The binder covered a patch of the Enterococcus Mor transcription activator domain-containing protein made of the end of a helix, the loop after it and neighboring helical surfaces bearing arginine and lysine.

Target sequence: MAYQNAFELLPEEIVKEIQKYVNSTILYIPKRSTERLPWGSKTASKELLRQRNQQIYQEYQLGKSTRELAGSYYMDIKSIQRIIRTIKKQC

Starting antibody Fv: VH: QVQLVQSGAEVKKPGASVKVSCKASGYTFTDYYMHWVRQAPGQGLEWMGRIDPWDGDTKYAPRLQDRVTMTRDTSTSTVYMELSSLRSEDTAVYYCARIGFDGGDYWGQGTTVTVSS VL: DVVMTQSPLSLPVTLGQPASISCKSSQSLLAGGYGLALNWFQQRPGQSPRRLIYWASKRVSGVPDRFSGSGSGTDFTLKISRVEAEDVGVYYCMQNMPSLLTFGQGTRLEIK

Predicted structure:
Amino acid sequence: MAYQNAFELLPEEIVKEIQKYVNSTILYIPKRSTERLPWGSKTASKELLRQRNQQIYQEYQLGKSTRELAGSYYMDIKSIQRIIRTIKKQC
Amino acid sequence: QVQLVQSGAEVKKPGASVKVSCKASGYTFTDYYMHWVRQAPGQGLEWMGRIDPWDGDTKYAPRLQDRVTMTRDTSTSTVYMELSSLRSEDTAVYYCARIGFDGGDYWGQGTTVTVSS
Amino acid sequence: DVVMTQSPLSLPVTLGQPASISCKSSQSLLAGGYGLALNWFQQRPGQSPRRLIYWASKRVSGVPDRFSGSGSGTDFTLKISRVEAEDVGVYYCMQNMPSLLTFGQGTRLEIK
């Protein structure tokens, strides 16, 4: 499962409104109120973050720079560096 | 203009060590991995390892990992490859290379290392 | 360790005729949703190598369109639609899956 850029999915005005509250993060967008969410929605968010971080590390190993990763994931460089450093420690 | 300029040719005796430098210019040094690849006379390319200039993190080819050390100096935008316990089969041209996720690549001019008694 | 096996190792070709080089990997080179982590390099006599193809089929800017790459899973092909004199050299496939890079043995292309 690949992460999607909010600017590619949503109008720019909506993304900017979201950015007033959160930024440099992954958001789980739940189903509309007329639809049931999969069981363990909090667990799904944690799993999505784990998957994103593994994907970041894989791209890093494939030769993407930390600057390129920061741009691709709409994250600051220090956050990218922390993710990579953390995964490297886990061996 | 991206350039990778390597140190000059070396002649070494078996058992010695060699340290080859590769000075990068024309791009942000810490943004990209630097690879080392060698080529023995008449032979193919052998990947030796790579270094991340940002934090100095390395990965080495398993056949060489107990003899190769890669380091960098961010103040001079230079990477170094050191190969110890040299043998005659280490005679080769040694290249540094920036091989990215996509697009083109950049190679140094090569450094000939000759190991002979 | 991913082993890359090229064939043929020597490829004499008549000028203007097509050429085809095979590369097989010991493991799938599918790199998540990004495609196949397979590259082709050319080394002309006396020169450093240069990348021609990345992600199995994408041509590096400035590489002539007579060069094309294809493949799936573990089987990859570099094709030259009409060989020119400047194409003489050695061609290497290379995998860049995370952790380790591995080159094939090389294919020497020569004009008959």

Every structure and every verdict on binding here was computed, not measured. Binder residues are marked VH or VL, target residues are unmarked, and numbering runs sequentially along each chain rather than by an antibody scheme.

The first variant was VH Y32F/G100L/F101R. VH F101 had rested against L62 and K64, while VH Y32 grazed E68 and VH G100 grazed L62 and G63. With these substitutions, contact with the target was expected to weaken greatly. No reliable pose emerged, and no single change could be blamed.

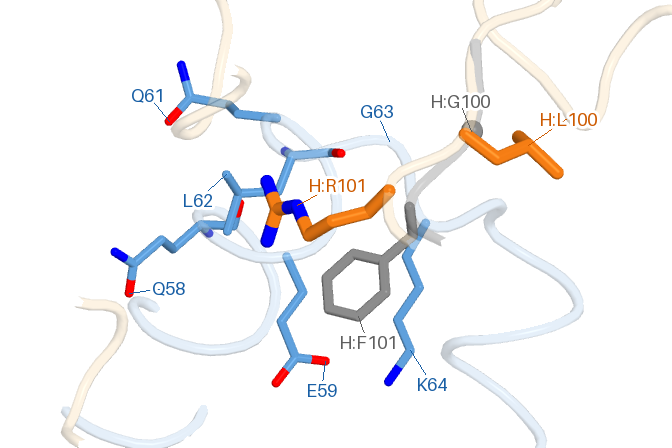
VH F101R/G100L laid onto the earlier pose near L62, G63 and K64, with old side chains gray, new ones orange and target residues blue. Here and below, any dashes link polar atoms that lie close in one sampled model; a bond that most other predictions lack is treated as absent in the text.

VH D55M/F101L with VL A37K replaced the same phenylalanine, an aspartate paired with K88 and an alanine without lasting contact. Modeling of the complex suggested much looser binding. The binder could not be placed with confidence, though losing either the charge pair or the ring could have contributed.

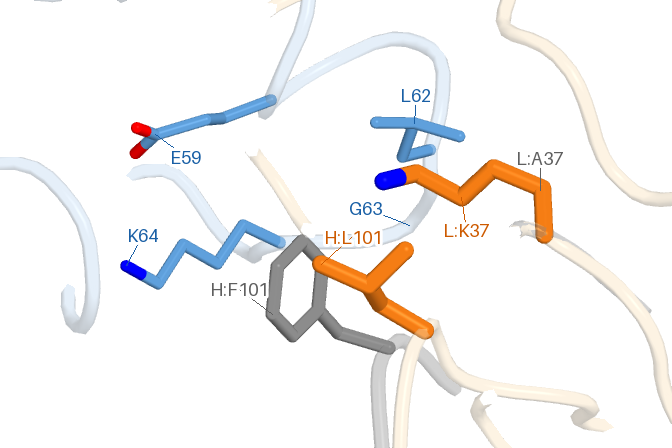
VH F101L and VL A37K laid onto the earlier pose beside E59, L62, G63 and K64.

VH F101S changed only the ring lying on L62 and K64. Modeling suggested that the binder lost much of its affinity. Its pose was uncertain, but serine was probably too small and polar to cover a leucine and the hydrocarbon stem of a lysine.

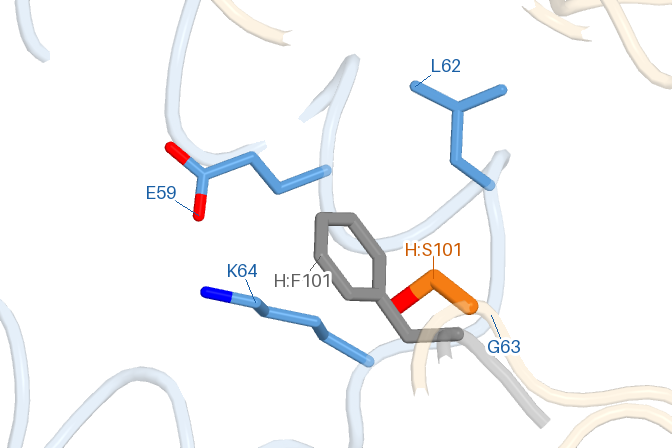
VH F101S beside E59, L62, G63 and K64.

VH Y33N came with VL N96F/S99R. The tyrosine had hydrogen-bonded to the Y60 backbone and lain across Y60, Q61 and G63; VL N96 had brushed L62, and VL S99 had hydrogen-bonded to Q61. The predicted effect was unfavorable. Without a dependable pose, lost hydrogen bonds could not be distinguished from added bulk as the cause.

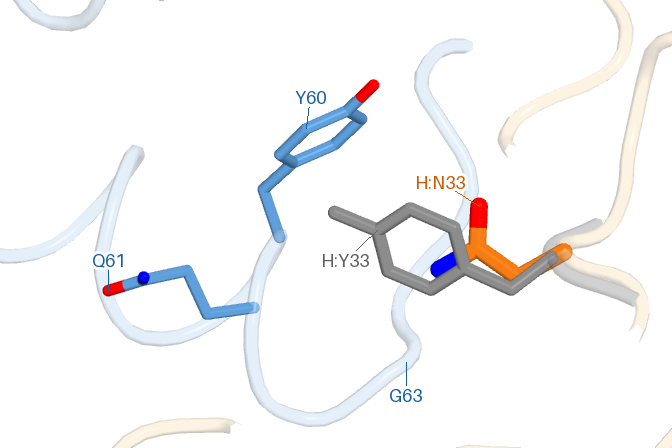
VH Y33N laid onto the earlier pose near Y60, Q61 and G63.

VL Y34M replaced a tyrosine that both pressed against and hydrogen-bonded to Q55 and E59. The computed interface was likely far worse than that of the starting design, still the best so far. No clear pose resulted; flexible methionine presumably could not stand in for a hydrogen-bonding ring.

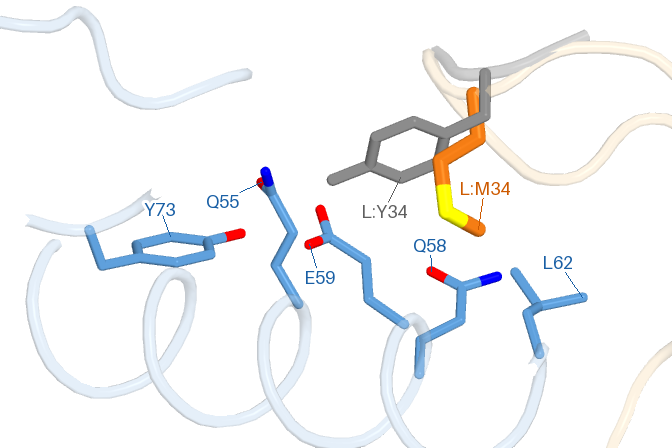
VL Y34M laid onto the earlier pose near Q55, Q58, E59 and L62.

VH D31E/Y32N/Y33F altered an aspartate salt-bridged to R67, the tyrosine grazing E68 and the tyrosine over Y60. In the model, association with the target seemed to improve, and this became the best design so far. VH E31 kept the salt bridge, VH N32 lightly met G63 and S65, and VH F33 kept the packing without the hydrogen bond. VL Y34 traded packing against Q55 for L62. Retaining the acid and the ring probably preserved the fit, but the source of the gain was unclear.

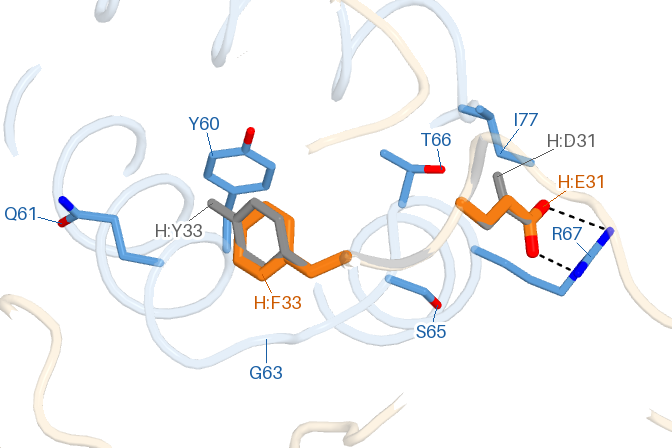
VH D31E/Y33F near Y60, Q61 and R67, with the old binder laid onto the new pose.

VH W54D was next combined with VL Y34H/P98E. The tryptophan had covered Q81 and R85, the tyrosine Q58, E59 and L62, and the proline Q61 and L62. Binding was predicted to weaken sharply. VH D54 hydrogen-bonded to Q81, VL H34 held only E59, and VL E98 scarcely reached Q61. The binder shifted, breaking the VH E31 bridge to R67 and the VH D52 hydrogen bond to Y60, so the cost may have been spread across the interface.

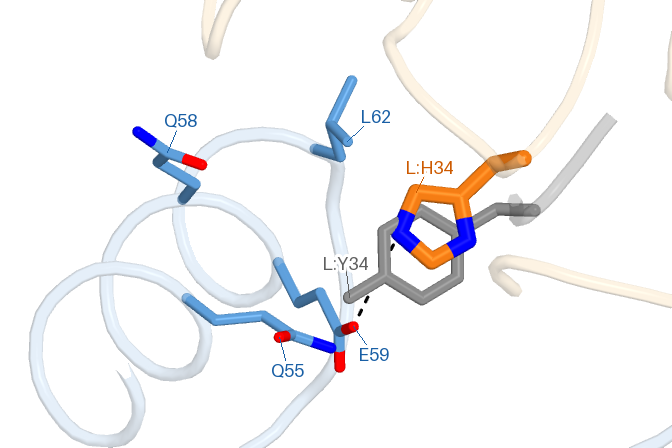
VL Y34H beside Q55, Q58, E59 and L62.

VH E31W replaced the glutamate paired with R67. The modeled complex suggested looser binding than for the best design so far. Tryptophan lay against R67 and made a backbone hydrogen bond to S65, while VH D57 stopped packing against K88. The ring apparently did not make up for the missing charge.

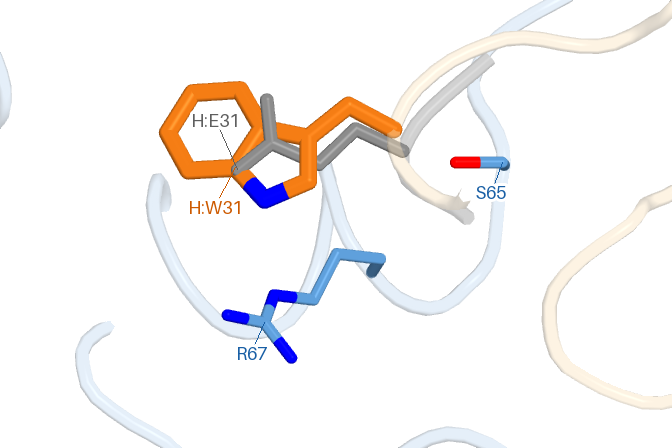
VH E31W near S65 and R67, with the old binder laid onto the new pose.

VH E31W/W54Y/G100H changed that glutamate, the tryptophan on Q81 and R85, and a glycine skimming G63. Modeling suggested a large loss of affinity. In a shifted pose, VH W31 met R67 and E68, VH Y54 lay on R67 and I77, and VH H100 hydrogen-bonded to E68. Salt bridges vanished at R67 and from VH D52 and VH D55 to K88, which probably outweighed the new contacts.

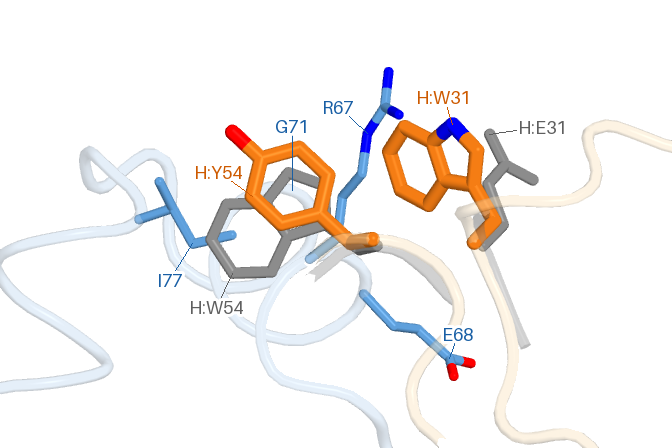
VH E31W/W54Y near R67, E68 and I77, with the old binder laid onto the new pose.

VL A31V enlarged an alanine that sat against L62. The predicted effect was favorable, and the substitution was carried forward. Valine itself only brushed Q58 and L62, and VL Y34 left L62, but VH E31 gained packing with S65 and a backbone hydrogen bond with T66. The benefit may therefore have been indirect, through better seating of that VH loop.

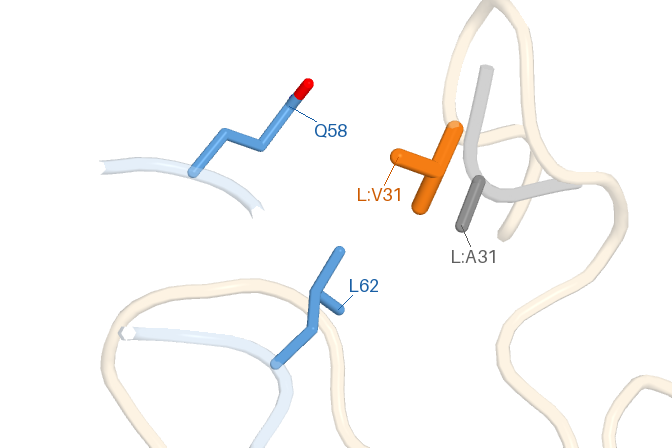
VL A31V beside Q58 and L62.

VL Y34H was then tried alone, where tyrosine now touched and hydrogen-bonded to just E59. The computed interface was likely about equal to that of the best design so far, which stayed unchanged. Histidine reproduced both contacts, suggesting that another polar ring could serve where methionine had not.

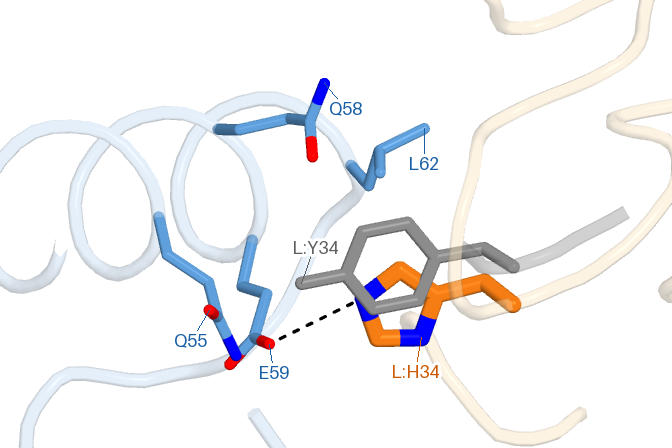
VL Y34H near Q55, Q58, E59 and L62.

VH N32Y restored the original tyrosine in place of an asparagine resting on S65. Predicted association seemed to deteriorate. Tyrosine also met S65, but the pose moved and VH E31 lost its contacts with S65 and T66. The larger side chain probably kept its neighbor from settling against the target backbone.

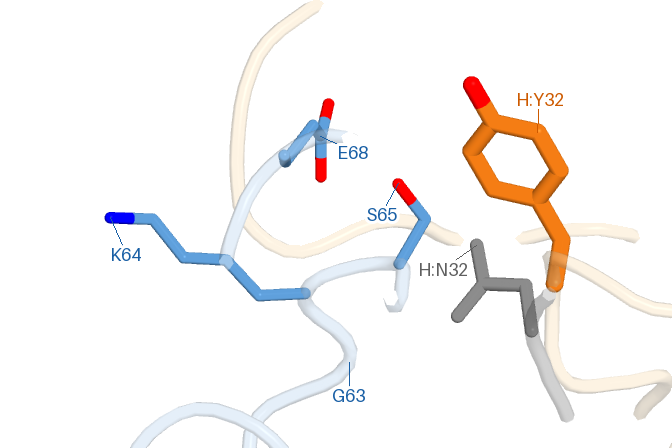
VH N32Y beside G63, K64, S65 and E68.

VH N32D/W54S/F101M replaced the asparagine on S65, the tryptophan on Q81 and R85, and the phenylalanine now spanning E59 and L62 to K64. Contact with the target was expected to weaken greatly. VH D32 stayed on S65, VH S54 found no lasting partner, and VH M101 kept the ring's contacts except E59. Reduced packing was a plausible cause, though the changes were not separated.

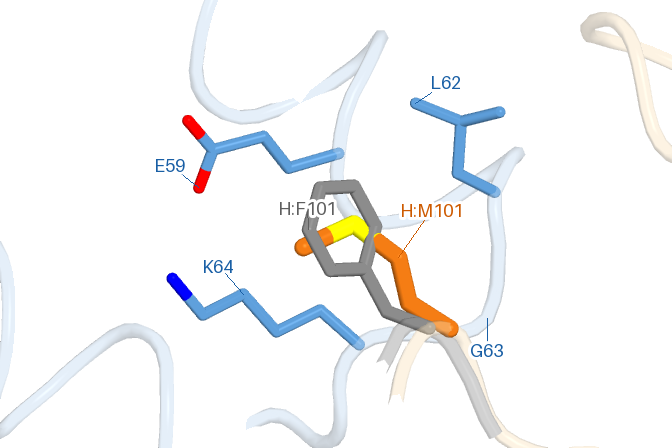
VH F101M beside E59, L62, G63 and K64.

VH D57T removed an aspartate salt-bridged to K88. The modeled complex suggested looser binding. Threonine still hydrogen-bonded to the lysine, but a neutral hydroxyl was probably a poorer partner than a carboxylate.

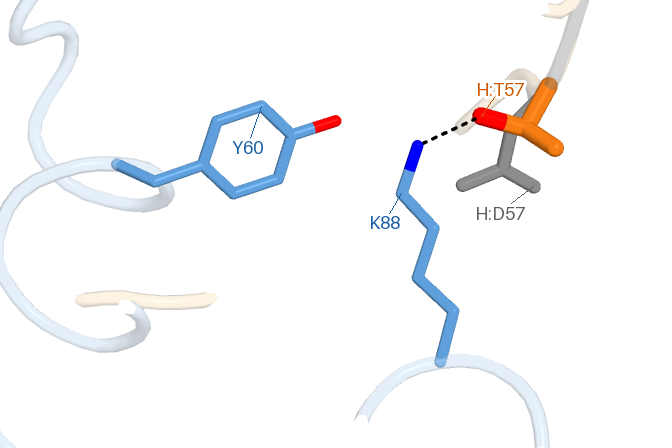
VH D57T near Y60 and K88.

VH F33Y/W54D with VL P98E changed the phenylalanine on Y60 and Q61, the tryptophan on Q81 and R85, and the proline on Q61 and L62. Modeling suggested that the binder gained affinity, and all three were kept. VH Y33 added a hydrogen bond to Q61, and VH D54 lay against Q81 and salt-bridged R85. VL E98 hardly touched Q61, but neighboring VL S99 gained hydrogen bonds to it, and VL V31 closed on L62. These contacts plausibly explained the gain. Both new acids had appeared earlier in a much poorer variant, so their value seemed to depend on the surrounding sequence.

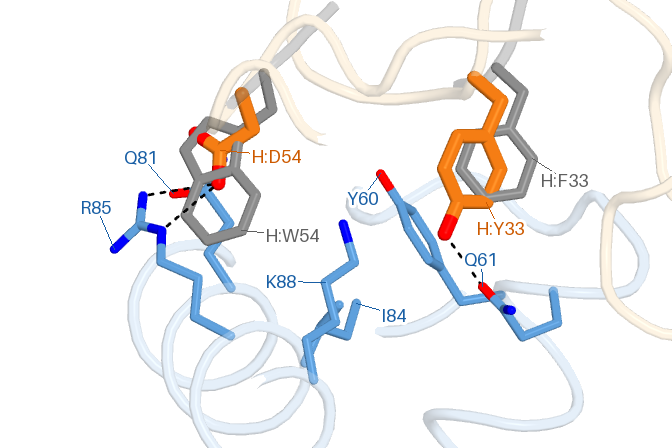
VH F33Y/W54D near Y60, Q61, Q81, R85 and K88.

That variant was the best overall, with a confidently modeled interface and predicted binding far better than at the start. It carried VH D31E/Y32N/W54D and VL A31V/P98E, with VH Y33 restored.

Final design: VH: QVQLVQSGAEVKKPGASVKVSCKASGYTFTENYMHWVRQAPGQGLEWMGRIDPDDGDTKYAPRLQDRVTMTRDTSTSTVYMELSSLRSEDTAVYYCARIGFDGGDYWGQGTTVTVSS VL: DVVMTQSPLSLPVTLGQPASISCKSSQSLLVGGYGLALNWFQQRPGQSPRRLIYWASKRVSGVPDRFSGSGSGTDFTLKISRVEAEDVGVYYCMQNMESLLTFGQGTRLEIK

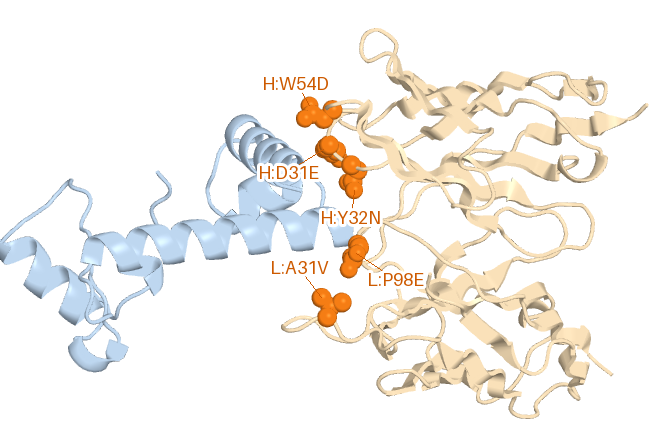
The whole final complex, with the target pale blue, the binder pale orange and side chains that differ from the start as orange spheres.

The predictions favored acids facing the target's basic residues: VH E31 at R67, VH D52, D55 and D57 around K88, and, in the final setting, VH D54 at R85. At the helix end and loop, they favored aromatic rings at VH 101 over L62 to K64 and at VH 33 over Y60 and Q61, plus a hydrogen-bonding ring, tyrosine or histidine, at VL 34 beside E59. Compact VH N32 suited S65, VL V31 and VL W55 covered L62, and VL S99 supplied hydrogen bonds to Q61. They argued against neutralizing VH 31 or VH 57, putting a bulky ring at VH 32, and giving up the ring at VH 101 or VL 34.